A lone tryptophan sits on one strand of the target, large ribosomal subunit protein bL21c from Cyanophora paradoxa. Around it lie a tyrosine, several aliphatic side chains and a few polar and charged groups, together forming the site for a 75-residue minibinder. Every structure and binding effect described here was predicted by computer, and none was measured in a laboratory.

Target sequence: MTTYAIIDIAGKQLWVEPKRYYSVNKINVEIGKKIALQRILLLSKIGEKIKIGQPFLNGISINAIILRHFLAPKVIVYKMQPKKKTRRKRGHRQHLTSFLINDF

Starting binder sequence: DEKISEEEFARQMDMAIDLVEEYDESPEEFSAKLAETLLRLVRRVVNRAERQPPSFMAKYAADLEKLKELLKKAQ

This is the structural model for those sequences.
Amino acid sequence: MTTYAIIDIAGKQLWVEPKRYYSVNKINVEIGKKIALQRILLLSKIGEKIKIGQPFLNGISINAIILRHFLAPKVIVYKMQPKKKTRRKRGHRQHLTSFLINDF
Amino acid sequence: DEKISEEEFARQMDMAIDLVEEYDESPEEFSAKLAETLLRLVRRVVNRAERQPPSFMAKYAADLEKLKELLKKAQ
């Protein structure tokens, strides 16, 4: 296992590999559309020296294809204190987008 | 979900060790953002290791200790 990248997408950092899919907070792009991921923190390819961004690599992008938009399972708060008002609203289902990382 | 297959875990362990060794050799090349990301990824792998069968984990004992050492230094 030698080819991977670390990217910054949808407000978080994600360890990605070629030809695998991942889910992040919703990206407002239509299903089937291609996006170019340019915020790459690190790139490791088989047979090449690892490339480390400062903080992002220049002139490199990773293509991805939007697969679907969906809702995450409902989040259940285990440390509920019923007699106190909770300041956190945890009954929500988060909007997510899955995408397929193309070969890189 | 922290539970994953043994094959997937082995792959993630190998990649995490690769990154930690690169960091140990040249920490000044890692931006603050990348170093923070490395710590989050290593912590996730260590947490997943706790959910693997002990007999399976025996072969990763040295690797796991290396990851745990990085987490201790970051505290």
């Amino acid at each position: 296992m030698t080819t991977y990248a670390i990217i910054d997408i949808a407000g978080k950092q994600l360890w990605v590999e070629p030809k695998r899919y991942y889910s992040v907070n919703k990206i407002n792009v239509e299903i089937g559309k291609k996006i170019a991921l340019q915020r790459i923190l690190l790139l490791s390819k088989i047979g090449e020296k690892i490339k480390i961004g400062q903080p992002f690599l220049n002139g490199i992008s990773i293509n991805a294809i939007i697969l679907r938009h969906f809702l995450a399972p409902k989040v259940i708060v285990y440390k509920m204190q019923p007699k106190k008002k909770t300041r956190r609203k945890r009954g929500h289902r988060q909007h997510l987008t899955s995408f397929l990382i193309n070969d890189f | 979900d922290e539970k994953i297959s043994e094959e997937e875990f082995a792959r993630q362990m190998d990649m995490a060790i690769d990154l930690v060794e690169e960091y140990d050799e040249s920490p000044e090349e890692f931006s603050a953002k990348l170093a923070e990301t490395l710590l989050r990824l290593v912590r996730r792998v260590v947490n997943r290791a706790e959910r693997q069968p002990p007999s399976f984990m025996a072969k990763y004992a040295a690797d796991l200790e290396k990851l745990k050492e990085l987490l201790k230094k970051a505290q």

The starting binder met this site with two helices and the loop between them. Each mutant was made from the working design, the best sequence up to that point, and compared with it.

The first mutant changed L to W at position 19, K to Y at position 33 and T to K at position 37. On helix 1, binder L19 had rested against target Y4, I6 and L42. On helix 2, K33 had touched target D8, L41 and F56, and T37 had touched target Q13. Together the edits were predicted to weaken binding greatly, and they were dropped. No reliable bound arrangement emerged. Three larger side chains may have overfilled the interface, though none could be blamed individually.

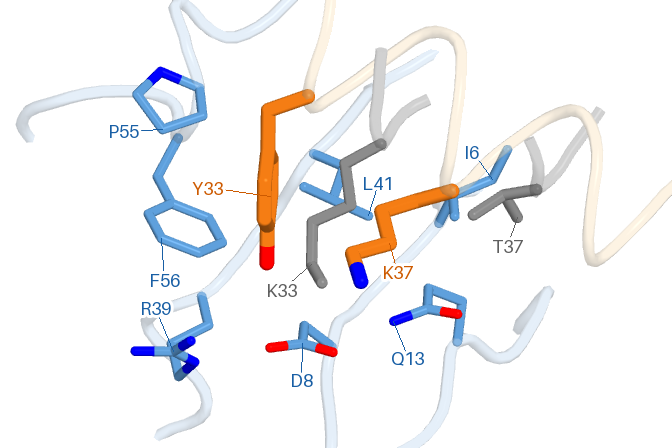
K to Y at position 33 and T to K at position 37 near target D8, Q13, L41 and F56, with old side chains gray, new ones orange and target residues blue. Throughout, dashed lines are the polar contacts of just the one model drawn; the text counts only contacts that most of the models share.

The next edit was L to K at position 41, where the binder's helix 2 leucine had lain against target W15. This mutant was predicted to bind much more tightly and became the working design. The lysine still touched W15, and binder L38 now joined it, while binder K33 lost target F56. Lysine can lay its carbon chain along an aromatic ring while keeping its charged tip in water, which may have let the helix settle better against the tryptophan.

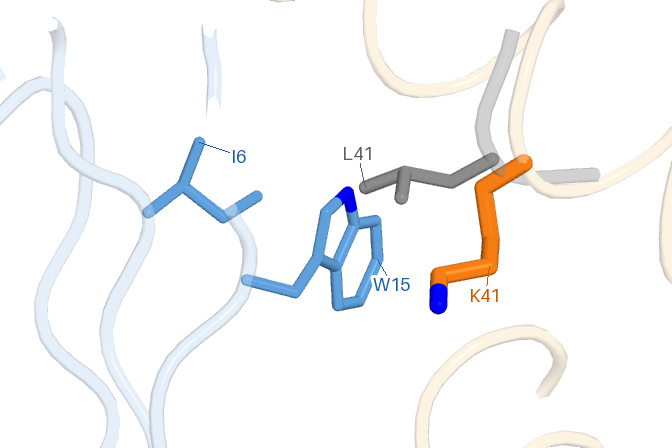
L to K at position 41, with target I6 and W15.

Another mutant combined L to R at position 19, E to L at position 29 and L to V at position 34. Binder L19 had contacted target W15 and L42, loop residue E29 had made a backbone hydrogen bond to target Q54, and L34 had covered target I6 and L42. The set was expected to hurt badly and was discarded. The binder could not be placed with confidence. Plausibly, a charge was pushed into a greasy patch while the shorter valine covered less of it, but the effects could not be separated.

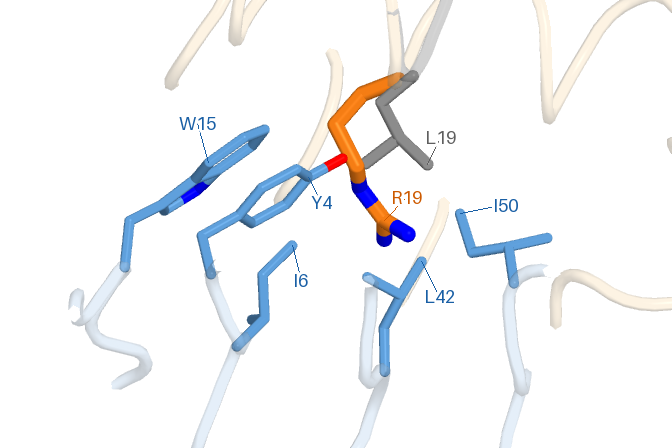
L to R at position 19, overlaid on the earlier design's pose, with target Y4, I6, W15 and L42.

On helix 1, A to R at position 16 replaced an alanine that only grazed target W15. The edit was predicted to destabilize the complex severely, so alanine stayed. The arginine made fuller contact with W15, but binder D18 lost its hydrogen bond to target Y4. The added bulk probably nudged the helix out of position, a reminder that a new contact can cost more than it brings.

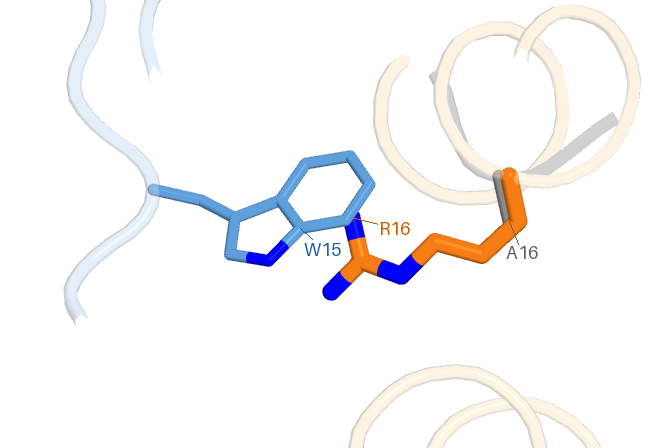
A to R at position 16, beside target W15.

T to S at position 37 removed a methyl group from a binder residue lying against target Q13 and W15. It was predicted to strengthen binding and was carried forward. The serine kept the Q13 contact and formed a hydrogen bond to W15. Binder K33 also gained a salt bridge with target D8, although binder R40 lost its hydrogen bond to Q13. Without the methyl, the hydroxyl may have approached the tryptophan's ring NH more easily.

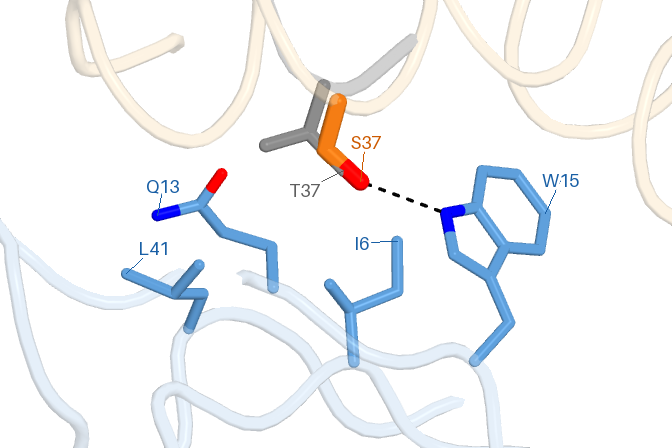
T to S at position 37, with target I6, Q13, W15 and L41.

Next came Q to R at position 12, D to W at position 18 and K to W at position 41. Binder Q12 had brushed target E17, D18 had made only light contact with target Y4, S44 and I50, and K41 had leaned on target W15. This mutant was predicted to bind far more weakly and was set aside. R12 found no steady partner, W18 touched target M1, and W41 stayed on target W15, while binder M15 lost target E17. The two large rings may have disturbed the seating of the helices, though no single cause was isolated.

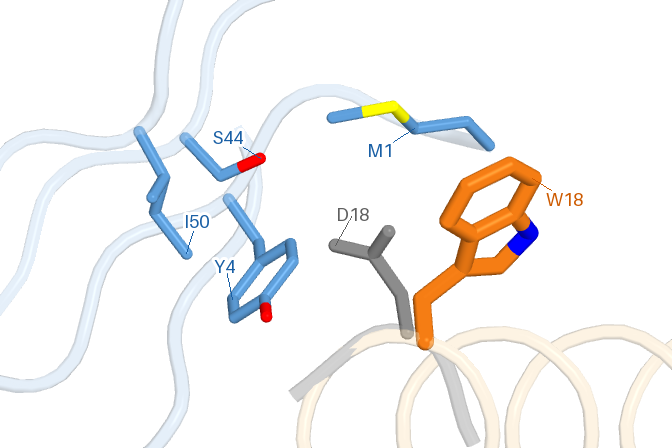
D to W at position 18, with target M1, Y4, S44 and I50.

A further mutant carried D to A at position 14, A to V at position 16 and F to L at position 30. Binder D14 and A16 had just reached target M1 and W15, respectively, and F30 in the loop had pressed against target I52. The combination was predicted to be very harmful and was not kept. A14 remained marginal, V16 met W15 more fully, and L30 scarcely reached I52. Binder M15 gained a backbone hydrogen bond to target Y4, but binder E22 lost target I50 and K33 lost its salt bridge with target D8. Crowding at position 16 and looser loop packing could both have contributed.

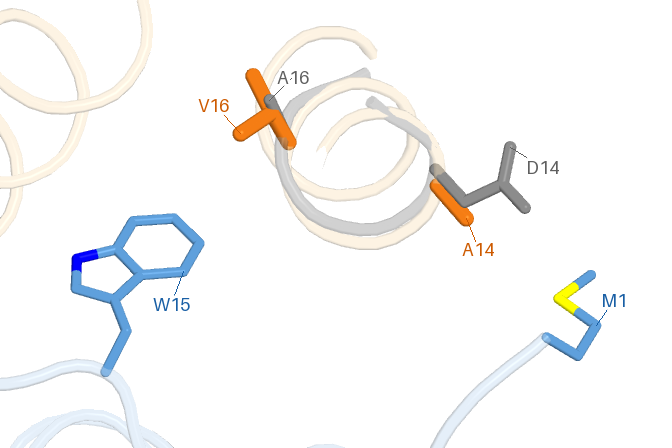
D to A at position 14 and A to V at position 16, with target M1 and W15.

R to Q at position 11 was then tried with S to F at position 31 and K to F at position 41. Binder R11 had formed a salt bridge with target E17, close to the like charge of target R20. S31 had touched target P55, and K41 target W15. The edits were predicted to destabilize the complex greatly, leaving the working design unchanged. There was no trustworthy model from which to read new contacts, so the lost charges and added bulk were only possible explanations.

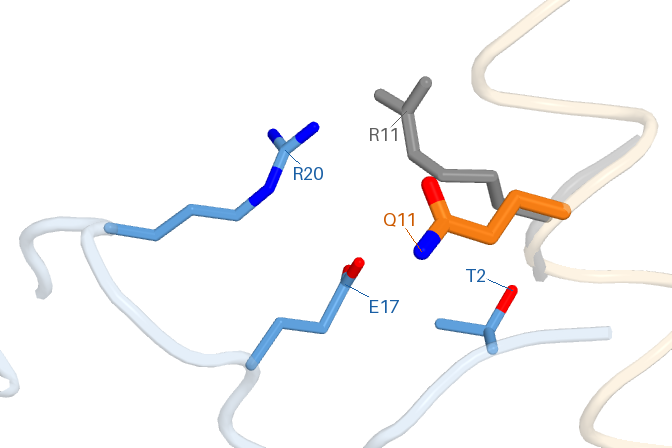
R to Q at position 11, overlaid on the earlier design's pose, with target T2, E17 and R20.

A single edit, R to M at position 11, removed both the attraction to target E17 and the repulsion from target R20. It was expected to hurt a great deal, and arginine was retained. The methionine settled against target T2, while binder M15 lost its contacts with T2 and E17. The salt bridge apparently outweighed the nearby repulsion, and it may also have held this part of helix 1 in place.

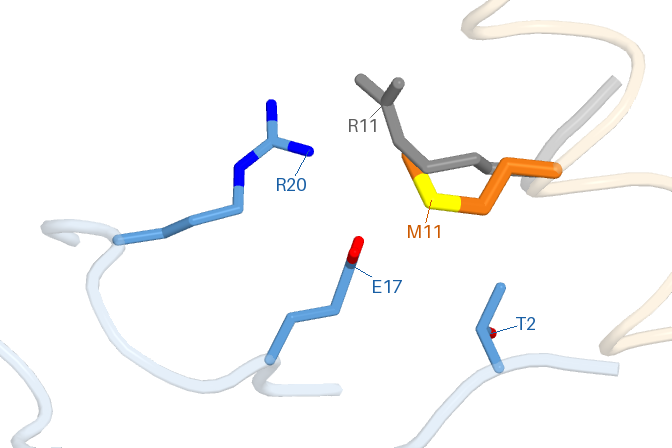
R to M at position 11, with target T2, E17 and R20.

The following mutant changed L to A at position 19, E to K at position 25 and P to S at position 53. Binder L19 had touched target W15 and L42, whereas E25 and P53 had no lasting contact with the target. The trio was predicted to be helpful, and all three edits entered the working design. A19 still touched W15, and K25 and S53 remained off the interface. Binder D18 gained packing against target Y4 and a hydrogen bond to target S44, and E22 reached target I52, though S31 lost target P55. A smaller residue at position 19 may have let helix 1 sit closer, but the other edits could have contributed indirectly.

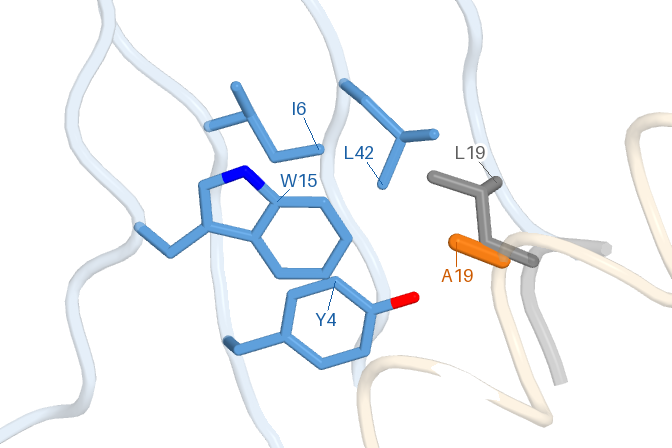
L to A at position 19, with target Y4, I6, W15 and L42.

M to K at position 15 altered a binder residue nestled among target T2, Y4, W15 and E17. The edit was predicted to be harmless but no real gain, so methionine stayed. The lysine kept all those contacts and added a salt bridge with E17, and binder E8 no longer sat close to that like charge. The cost of partly removing lysine from water may have cancelled the benefit.

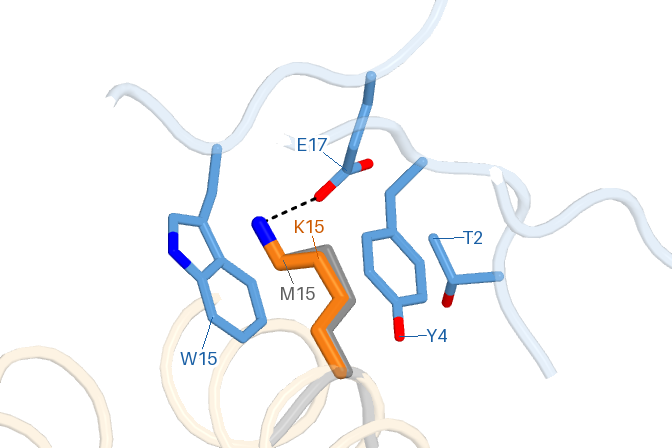
M to K at position 15, with target T2, Y4, W15 and E17.

In the binder's loop, E to A at position 29 shortened a residue that touched target I52 and made a backbone hydrogen bond to target Q54. Predicted binding was essentially unchanged, and the edit was not adopted. Alanine gave up the I52 contact but preserved the hydrogen bond, suggesting that the glutamate side chain added little.

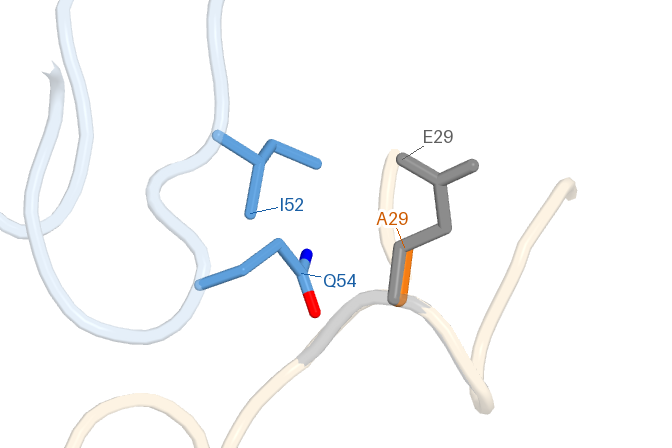
E to A at position 29, with target I52 and Q54.

R to K at position 11 exchanged the binder arginine that paired with target E17 near target R20. It was expected neither to help nor to hurt, and the working design kept arginine. Lysine reproduced both the salt bridge and the proximity to R20. Set beside the methionine mutant, this suggested that positive charge mattered more than the shape of the group carrying it.

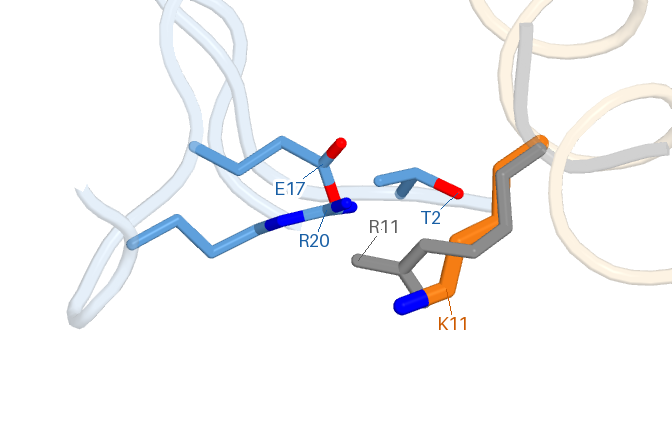
R to K at position 11, with target T2, E17 and R20.

F to W at position 30 enlarged the binder ring that lay on target L42 and I52. The mutant was predicted to bind more weakly and was dropped. Tryptophan touched the same residues, but binder M15 lost target T2, and D18 lost both its packing and its hydrogen bond with target Y4. Making room for the bigger ring in the loop probably shifted helix 1.

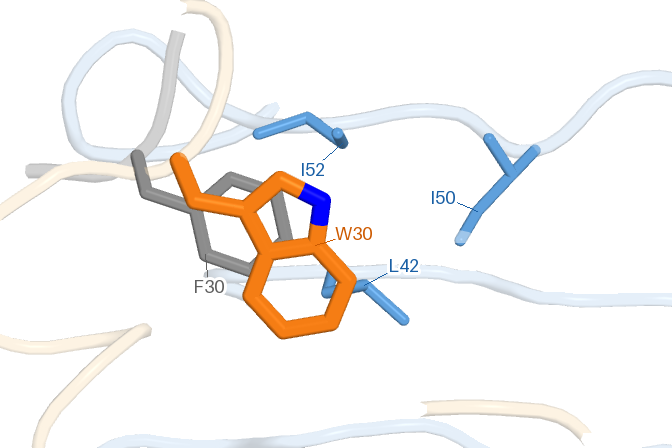
F to W at position 30, with target L42, I50 and I52.

E to Q at position 8 neutralized a binder glutamate that formed a salt bridge with target R20 while lying near the like charge of target E17. The predicted effect was negligible, so glutamate remained. The glutamine made no persistent target contact. Losing an attraction and a repulsion together may have roughly balanced out.

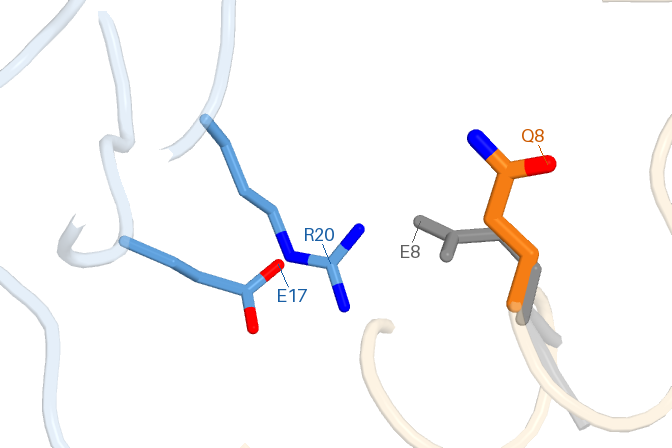
E to Q at position 8, with target E17 and R20.

A to L at position 16 put a larger hydrophobic group where the binder's alanine skimmed target W15. The edit was predicted to weaken binding and was rejected. Leucine packed against W15, binder M15 gained a backbone hydrogen bond to target Y4, and S31 regained target P55, while E29 lost target I52. These contacts did not readily explain the result. However, every mutant with a larger residue here fared worse, which pointed to limited room.

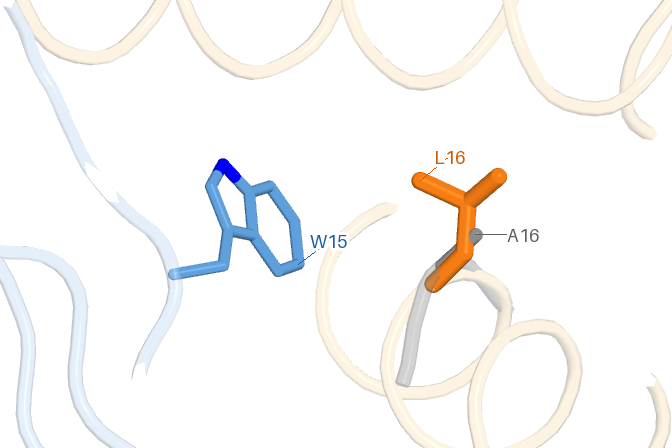
A to L at position 16, beside target W15.

The best design overall combined L to K at position 41, T to S at position 37, L to A at position 19, E to K at position 25 and P to S at position 53. It was predicted to bind much more tightly than the starting binder, with a confidently modelled interface.

Final binder sequence: DEKISEEEFARQMDMAIDAVEEYDKSPEEFSAKLAESLLRKVRRVVNRAERQSPSFMAKYAADLEKLKELLKKAQ

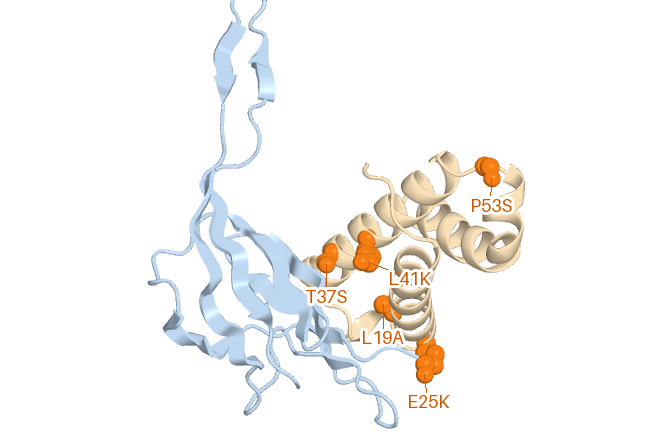
The whole final complex, with the target pale blue, the binder pale orange and the side chains that differ from the start as orange spheres.

The predictions favored a binder that surrounded target W15 without crowding it. That meant lysine at position 41, a small hydrogen-bonding serine at 37, leucine at 38, a long flexible methionine or lysine at 15, and alanine at 16 and probably 19. Binder F30 and L34 covered the hydrophobic patch formed by target I6, L42 and I52. Around this core, the models favored a positive side chain at position 11 for target E17. They also showed binder D18 hydrogen bonding to target Y4 and S44, K33 pairing with target D8, and R40 again hydrogen bonding to target Q13. Positions 8 and 29 tolerated glutamine and alanine, respectively.

The clearest things to avoid, by these predictions, were extra bulk at position 16, a larger ring at 30 and loss of the charge at 11. Large residues at 18, 19 and 37 and aromatic rings at 41 also appeared unfavorable, although that evidence came only from mutants with several edits.